Biochemist: The target is a rhodanese domain-containing protein from Propionigenium maris.

Target sequence: MELTKYSDIIEKQEDKFDVEKEEALRLITDPNVVVLDVRTPEEIAEVPSLVEDPLNINYYDEDFESKIEELNREGEYLVVCRSGNRSMRTCFMMEAKGFKKLYNLKDGMDGCNA

Starting nanobody, numbered sequentially: QVQLQESGGGLVQAGGSLRLSCAASGRTGGINTMGWFRQAPGKEREFVTAISTVDGGTNYADSVKGRFTISRDNAKNTAYLQMNSLKPEDTAVYYCAGSYFALTSKEDRYQYWGQGTQVTVSS

Folding the sequences together gives this model.
Amino acid sequence: MELTKYSDIIEKQEDKFDVEKEEALRLITDPNVVVLDVRTPEEIAEVPSLVEDPLNINYYDEDFESKIEELNREGEYLVVCRSGNRSMRTCFMMEAKGFKKLYNLKDGMDGCNA
Amino acid sequence: QVQLQESGGGLVQAGGSLRLSCAASGRTGGINTMGWFRQAPGKEREFVTAISTVDGGTNYADSVKGRFTISRDNAKNTAYLQMNSLKPEDTAVYYCAGSYFALTSKEDRYQYWGQGTQVTVSS
């Protein structure tokens, strides 16, 4: 595959996993999609996740990476955080660990509630 | 939302057998592990067994290995616990649990829990 434009290269590096709000809302209608919310419990209490029962693994916990490693590599994950930054980093880490079906909510819960 | 409903508990004499069922309903597609825990009066809840809904792998607590068998029917979203050679020490409330995590015995990895079913083994 040839990368022919500067914008194509930047798009693939920065927003590889990104989905907009509309696609995220479509994804969560599929019961096979797990919403992985990497916010703190306090953040989730203030602004509810995209689903009532998200899988919450706090990005800042010391055992964050080890809990991620206990997940099914073949699962389908929509990763969310407040602004989309922590969840984007989580998607890249998960890909490096062999996870295959990853989506990042672009602009996070802030963008969904705008 | 996932709901887990246990059935099959009851009273049985020592040496007898009992089969528990756990039916999962709702948004079950992300559940990768179904397990059984039990809690005897005055004791902490403990792991009994679990099965992967992906590849059928199993894990058993040492105290039940060789006597209990977990199985699943993915088409029905149901896990079964066959309990043979029951002992009075097996008397407990048995809880079905569901997890988004791969096969695990760690209680804090389970997101969904049933209300429990009583198993009483008389001597």

All structures and binding effects here are computed rather than measured.

Would a nanobody with tryptophan in place of Gln111 and threonine in place of Tyr112 be expected to bind less well than the starting design?

Structural biologist: Yes, weaker binding is predicted. In CDR3, Gln111 rests against target Leu55 and Tyr112 against target Asp53. The tryptophan only grazes Asp53 and the smaller threonine makes no lasting contact, so this edge probably loses packing. The starting design remains the running best.

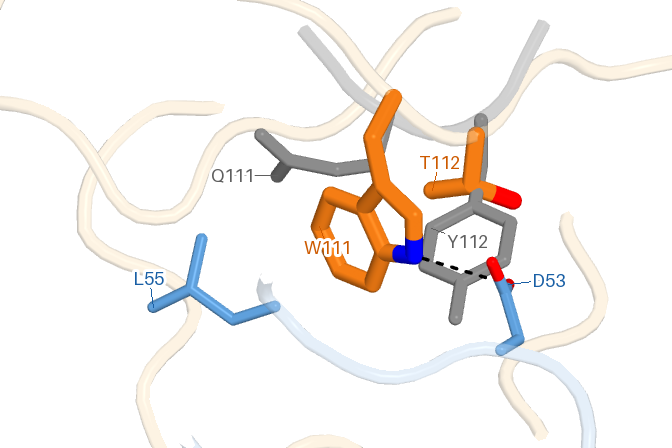
Tryptophan in place of Gln111 and threonine in place of Tyr112 near target Asp53 and Leu55, with old side chains gray, new ones orange and target residues blue. Here and below, any dashes link polar atoms that lie close in one sampled model; the discussion ignores those that don't recur across predictions.

Biochemist: Are arginine in place of Tyr100 and phenylalanine in place of Tyr112 predicted to make it a weaker binder?

Structural biologist: No, a stronger one is predicted, and this mutant becomes the running best. Arginine in CDR3 keeps tyrosine's contacts with target Val34 and Leu55, and phenylalanine still lies against target Asp53. Binder Asn32 loses its hydrogen bond to target Asn72, so the contacts don't explain the gain.

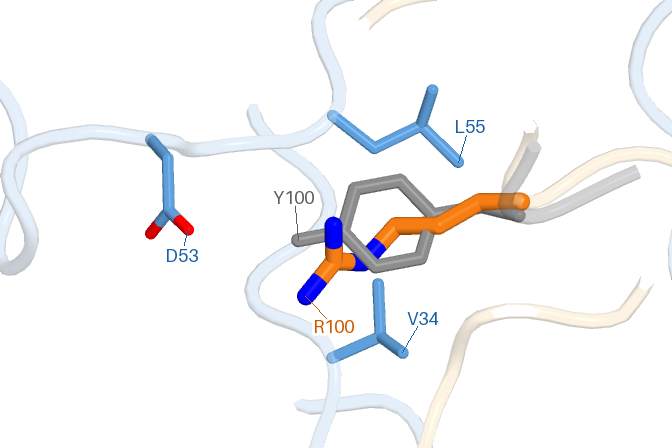
Arginine in place of Tyr100, with target Val34, Asp53 and Leu55.

Biochemist: Say we engineer in lysine in place of Arg109 and tyrosine in place of Phe112. Gain, loss, or no real change?

Structural biologist: A predicted loss. Lysine in CDR3 keeps the salt bridge to target Glu70 and avoids arginine's like-charge approach to target Lys67, but gives up packing against both. Tyr112 hardly reaches target Asp53, and binder Phe101 leaves target Leu55. Thinner packing may be the cost.

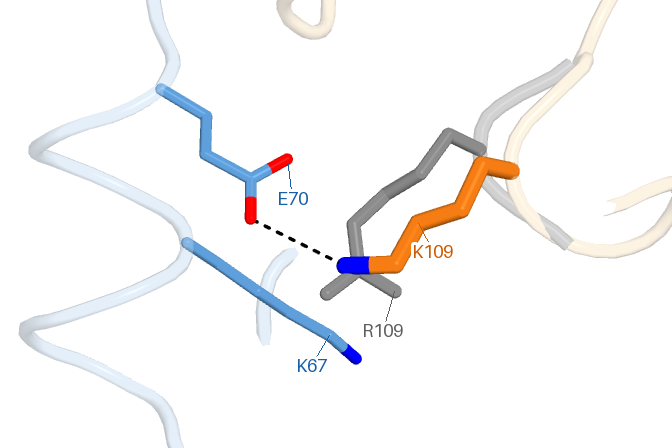
Lysine in place of Arg109, with target Lys67 and Glu70.

Biochemist: Do serine in place of Gly29 and glutamine in place of Arg109 improve predicted binding?

Structural biologist: No, predicted binding is far worse, with no reliable placement on the target. Gly29 in CDR1 normally makes a backbone hydrogen bond with target Pro31, which a side chain might disturb, and neutral glutamine cannot form the salt bridge to target Glu70. Either could be responsible.

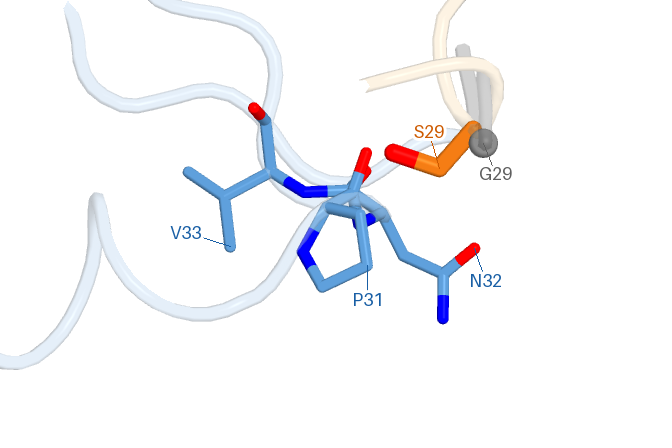
Serine in place of Gly29, laid onto the earlier design's pose beside target Pro31, Asn32 and Val33.

Biochemist: With tryptophan in place of Arg27 and tyrosine in place of Gln111, is weaker binding expected than for the running best?

Structural biologist: Yes, much weaker binding is expected. Arg27 in CDR1 hydrogen-bonds to the backbone of target Ile28 and Val33. Tryptophan lacks arginine's reach and multiple donors, and merely brushes Ile28. Tyr111 trades packing against target Leu55 for a glancing touch on Asp53.

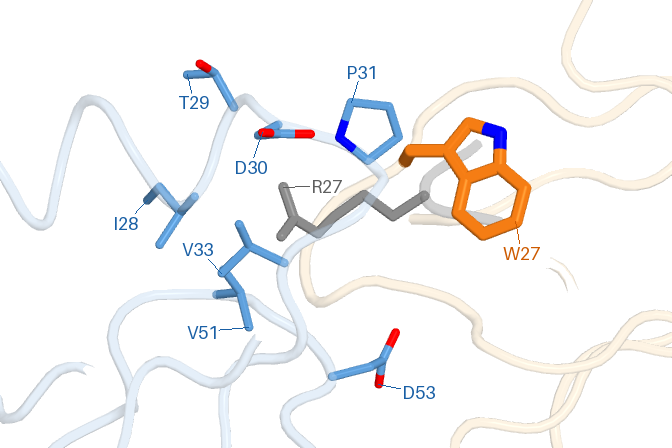
Tryptophan in place of Arg27, with target Ile28, Asp30, Pro31 and Val33.

Biochemist: Do tyrosine in place of Arg100 and tyrosine in place of Phe101 weaken predicted binding?

Structural biologist: No, they are predicted to strengthen it, giving a new running best. The restored Tyr100 covers target Val34 and Leu55 and adds a hydrogen bond to the Asp53 backbone. Tyr101 keeps phenylalanine's seat among target Leu55, Ile57, Lys67, Glu70 and Leu71. Binder Gly30 gains a backbone hydrogen bond with target Pro31, and binder Asn32 regains its bond to target Asn72. These added bonds may explain the gain.

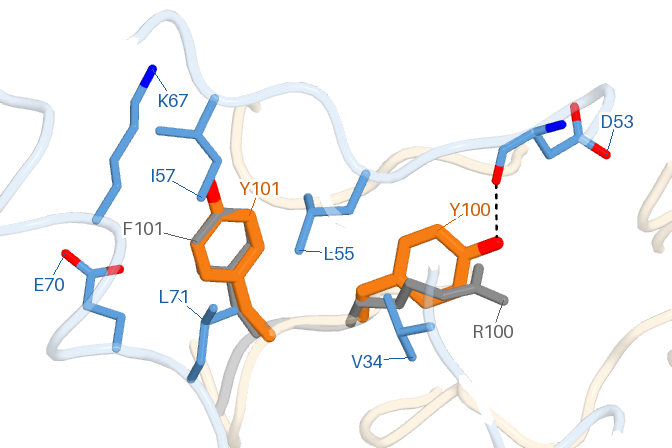
Tyrosines in place of Arg100 and Phe101, with target Val34, Asp53, Leu55, Ile57 and Leu71.

Biochemist: Say we introduce leucine in place of Gly30 and methionine in place of Tyr100. Gain, loss, or no real change?

Structural biologist: A large predicted loss. Leucine reaches target Val34, but binder positions 29 and 30 both lose their backbone bonds to target Pro31. Methionine lies against target Asp53 and Leu55 without tyrosine's hydrogen bond. Greasy contact seems a poor substitute for these polar links.

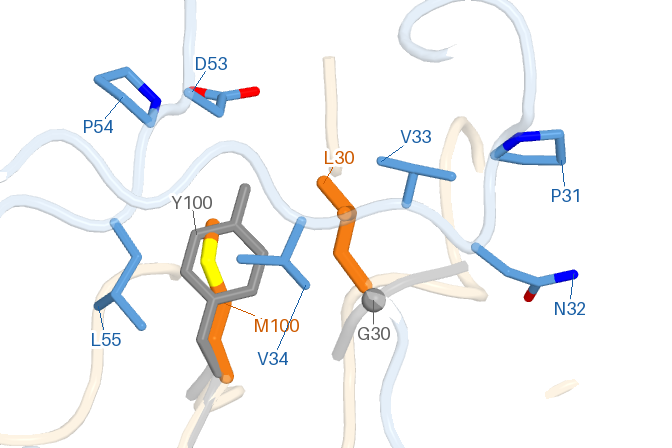
Leucine in place of Gly30 and methionine in place of Tyr100, with target Pro31, Val34, Asp53 and Leu55.

Biochemist: Do proline in place of Gly29 and threonine in place of Gly30 improve modelled binding?

Structural biologist: No, they make predicted binding worse. Proline meets target Pro31 and Asn32, and threonine meets target Asn32 and Val34, but both backbone bonds to Pro31 disappear. So do those from binder Gln1 and Val2 to target Asp53. The glycines probably let CDR1 approach closely.

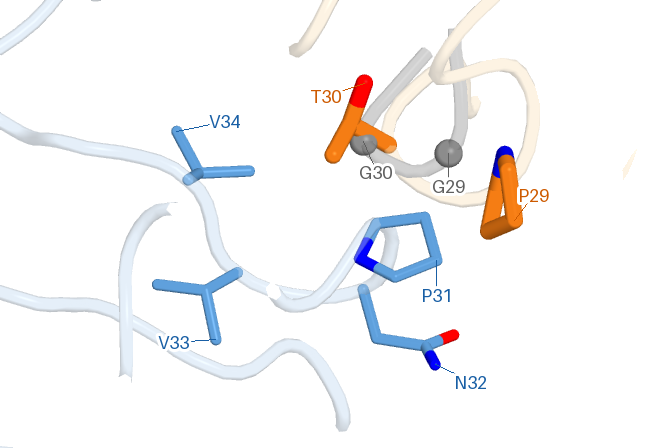
Proline in place of Gly29 and threonine in place of Gly30, with target Pro31, Asn32 and Val34.

Biochemist: Would a mutant with asparagine in place of Gly29 and arginine in place of Lys106 be expected to bind less well?

Structural biologist: Yes, far weaker binding is predicted. Asparagine hydrogen-bonds to target Asn32 but forfeits the backbone bond to target Pro31, and binder Arg27 loses packing. In CDR3, Lys106's salt bridge to target Glu70 goes, and arginine finds no stable partner. Keeping the charge is apparently not enough.

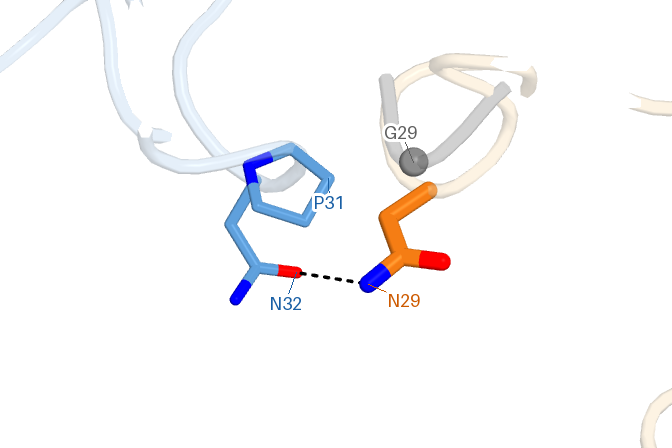
Asparagine in place of Gly29, with target Pro31 and Asn32.

Biochemist: Are threonine in place of Val54 and asparagine in place of Ala102 predicted to make a weaker binder?

Structural biologist: No, a stronger one is predicted, and both mutations pass into the running best. Position 54 in CDR2 only skims target Asn72 either way. Asn102 in CDR3 keeps alanine's backbone bond with target Glu70, adds hydrogen bonds to the backbone of Glu70, Leu71 and Asn72, and nestles against the first two. An amide suits such exposed backbone and is the likelier contributor, though it isn't tested alone.

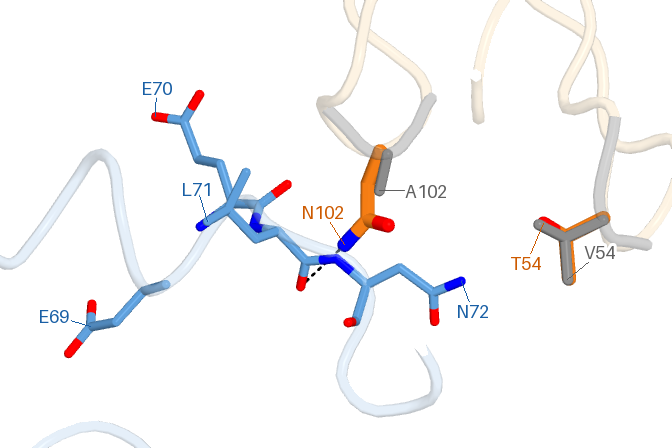
Threonine in place of Val54 and asparagine in place of Ala102, with target Glu70, Leu71 and Asn72.

Biochemist: Say we put phenylalanine in place of both Tyr100 and Asn102. Gain, loss, or no real change?

Structural biologist: A large predicted loss. Phe100 still covers target Val34 and Leu55 but has no hydroxyl for the Asp53 backbone. Phe102 keeps the backbone bond with target Glu70 and leans on Leu71 and Asn72, without the amide's bonds. Both sites seem to reward polar groups.

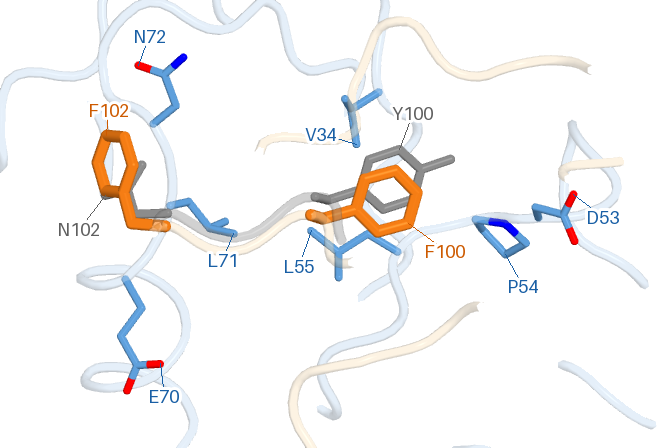
Phenylalanines in place of Tyr100 and Asn102, with target Asp53, Leu55, Glu70 and Asn72.

Biochemist: Do asparagine in place of Arg27 and isoleucine in place of Tyr100 improve computed binding?

Structural biologist: No, predicted binding is much worse, and the model finds no convincing complex. Asparagine is probably too short to span the backbone of target Ile28, Asp30 and Val33 as arginine does, and isoleucine's side chain cannot hydrogen-bond to target Asp53.

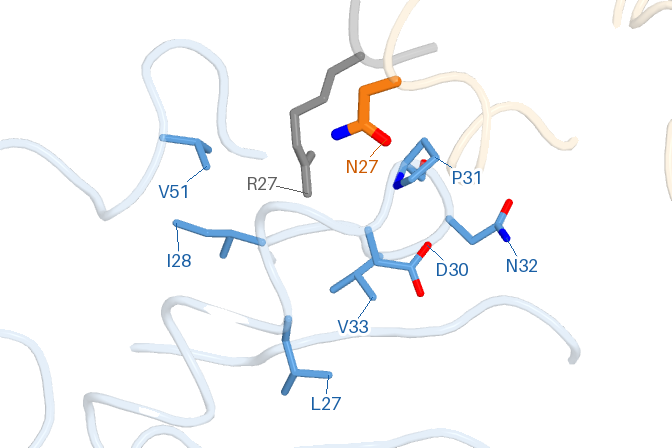
Asparagine in place of Arg27, with target Ile28, Asp30, Pro31 and Val33.

Biochemist: Is weaker binding expected with histidine in place of Asn32 and methionine in place of Thr54?

Structural biologist: No, comparable binding is expected, so the running best stands. Histidine in CDR1 stays against target Asn72 without the hydrogen bond, while methionine makes fuller contact there. Binder Asn102 shifts its bond from that residue's backbone to its side chain. The exchanges may cancel.

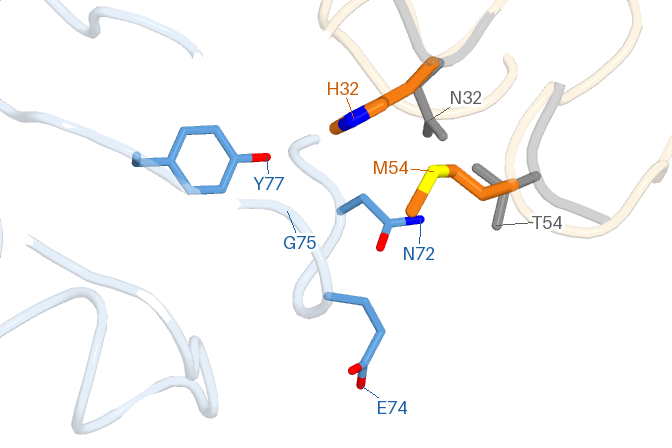
Histidine in place of Asn32 and methionine in place of Thr54, with target Asn72 and Gly75.

Biochemist: Do threonine in place of Tyr100 and arginine in place of Tyr101 weaken predicted binding?

Structural biologist: Yes, greatly, by prediction, and no trustworthy binding arrangement emerges. Both central rings are gone. Threonine is small for the surface over target Val34 and Leu55, while arginine would bring positive charge among target Ile57 and Leu71, close to Lys67.

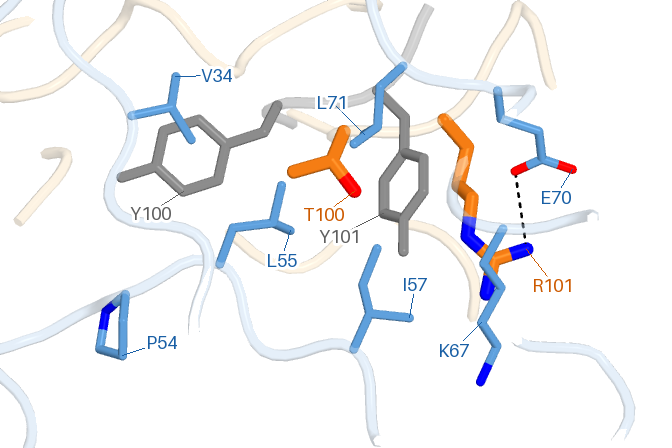
Threonine in place of Tyr100 and arginine in place of Tyr101, with target Val34, Leu55, Ile57, Lys67 and Leu71.

Biochemist: Say we engineer in phenylalanine in place of Asn32 and tryptophan in place of Tyr101. Gain, loss, or no real change?

Structural biologist: No real change is predicted, and neither mutation is kept. Tryptophan contacts the same target residues as tyrosine, suggesting room for a larger ring. Phenylalanine exchanges the hydrogen bond to target Asn72 for packing across Asn72 and Gly75.

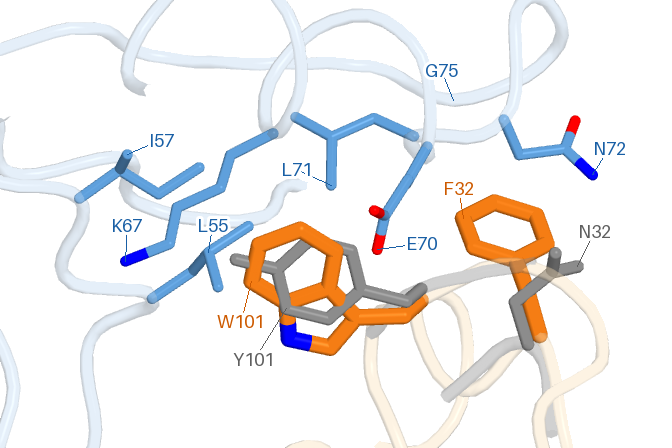
Phenylalanine in place of Asn32 and tryptophan in place of Tyr101, with target Leu55, Leu71, Asn72 and Gly75.

Biochemist: Does proline in place of Asn32, again with tryptophan in place of Tyr101, improve modelled binding?

Structural biologist: No, it makes predicted binding worse. Tryptophan sits as before, and only position 32 differs from the previous mutant, which points to proline. It scarcely meets target Asn72, unlike asparagine, histidine or phenylalanine, and may also constrain CDR1.

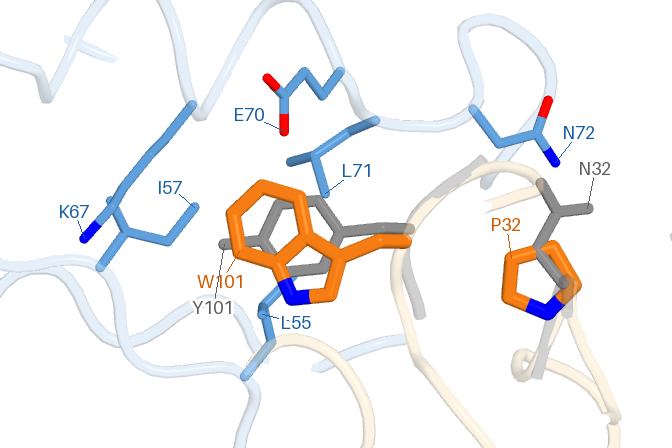
Proline in place of Asn32 and tryptophan in place of Tyr101, with target Leu55, Leu71 and Asn72.

Biochemist: Is weaker binding expected with glycine in place of Tyr101 and leucine in place of Asn102?

Structural biologist: Yes, much weaker binding is predicted. Glycine vacates the ring's site, leaving only faint contact with target Glu70 and Leu71. Leucine resembles asparagine in size and fits against target Glu70, Leu71 and Asn72, but keeps only the backbone-to-backbone bond.

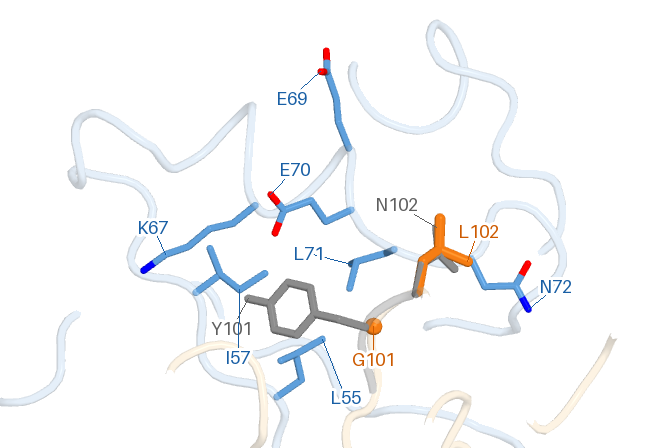
Glycine in place of Tyr101 and leucine in place of Asn102, with target Leu55, Ile57, Glu70 and Leu71.

Biochemist: Are serine in place of Asn102 and leucine in place of Phe112 predicted to make a weaker binder?

Structural biologist: Yes, a weaker one is predicted. Serine is polar but apparently too short to reproduce the amide's bonds, retaining just the backbone link to target Glu70. Leucine loses the ring's contact with target Asp53, and binder Arg27 and Gly30 also lose hydrogen bonds.

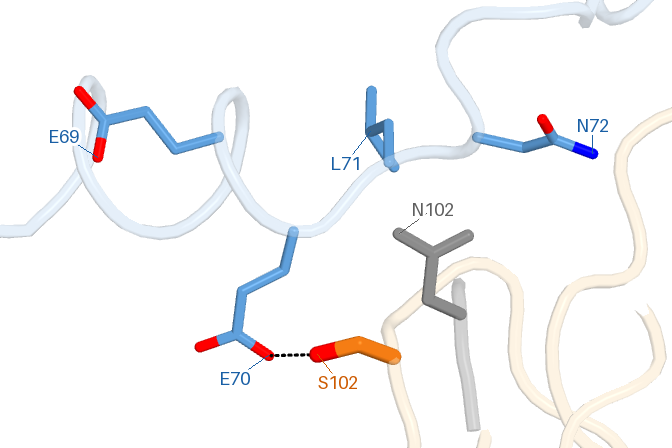
Serine in place of Asn102, with target Glu70, Leu71 and Asn72.

Biochemist: Which design comes out best overall?

Structural biologist: The one carrying Thr54, Tyr101, Asn102 and Phe112, with the original Tyr100 restored. It is predicted to bind far better than the start, with a confidently modelled interface.

Its sequence: QVQLQESGGGLVQAGGSLRLSCAASGRTGGINTMGWFRQAPGKEREFVTAISTTDGGTNYADSVKGRFTISRDNAKNTAYLQMNSLKPEDTAVYYCAGSYYNLTSKEDRYQFWGQGTQVTVSS

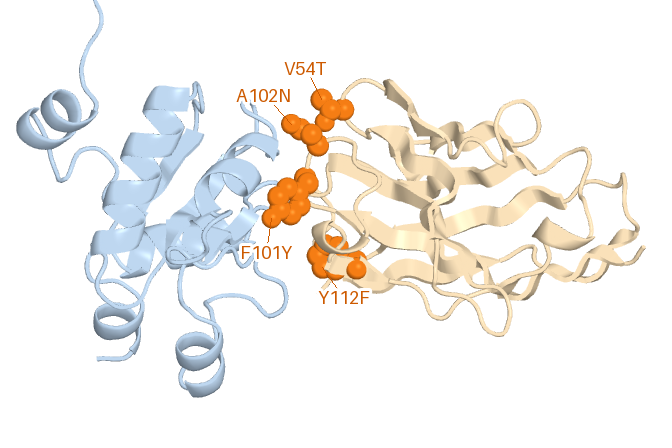
The whole final complex, with the target pale blue, the binder pale orange and side chains that differ from the start as orange spheres.

Biochemist: What does this target want from a binder?

Structural biologist: The predictions favor a compact aromatic patch surrounded by hydrogen bonds to target backbone, though paired mutations leave individual contributions uncertain. In CDR3, they favor an aromatic ring at 101 against target Leu55, Ile57 and Leu71, tyrosine at 100 to cover target Val34 and bond to Asp53, and asparagine at 102 for the target backbone from Glu70 to Asn72. Binder Lys106 and Arg109 pair with target Glu70, and binder Phe112 rests on target Asp53.

In CDR1, they favor Arg27 for the target backbone at Ile28, Asp30 and Val33, and glycines at 29 and 30 beside target Pro31. Binder positions 32 and 54 look more tolerant. The predictions disfavor proline at 32, side chains at 29 and 30, aromatics at 111, small residues at 101 or 112, and trading the hydrogen bonds at 27, 100 or 102 for hydrophobic bulk.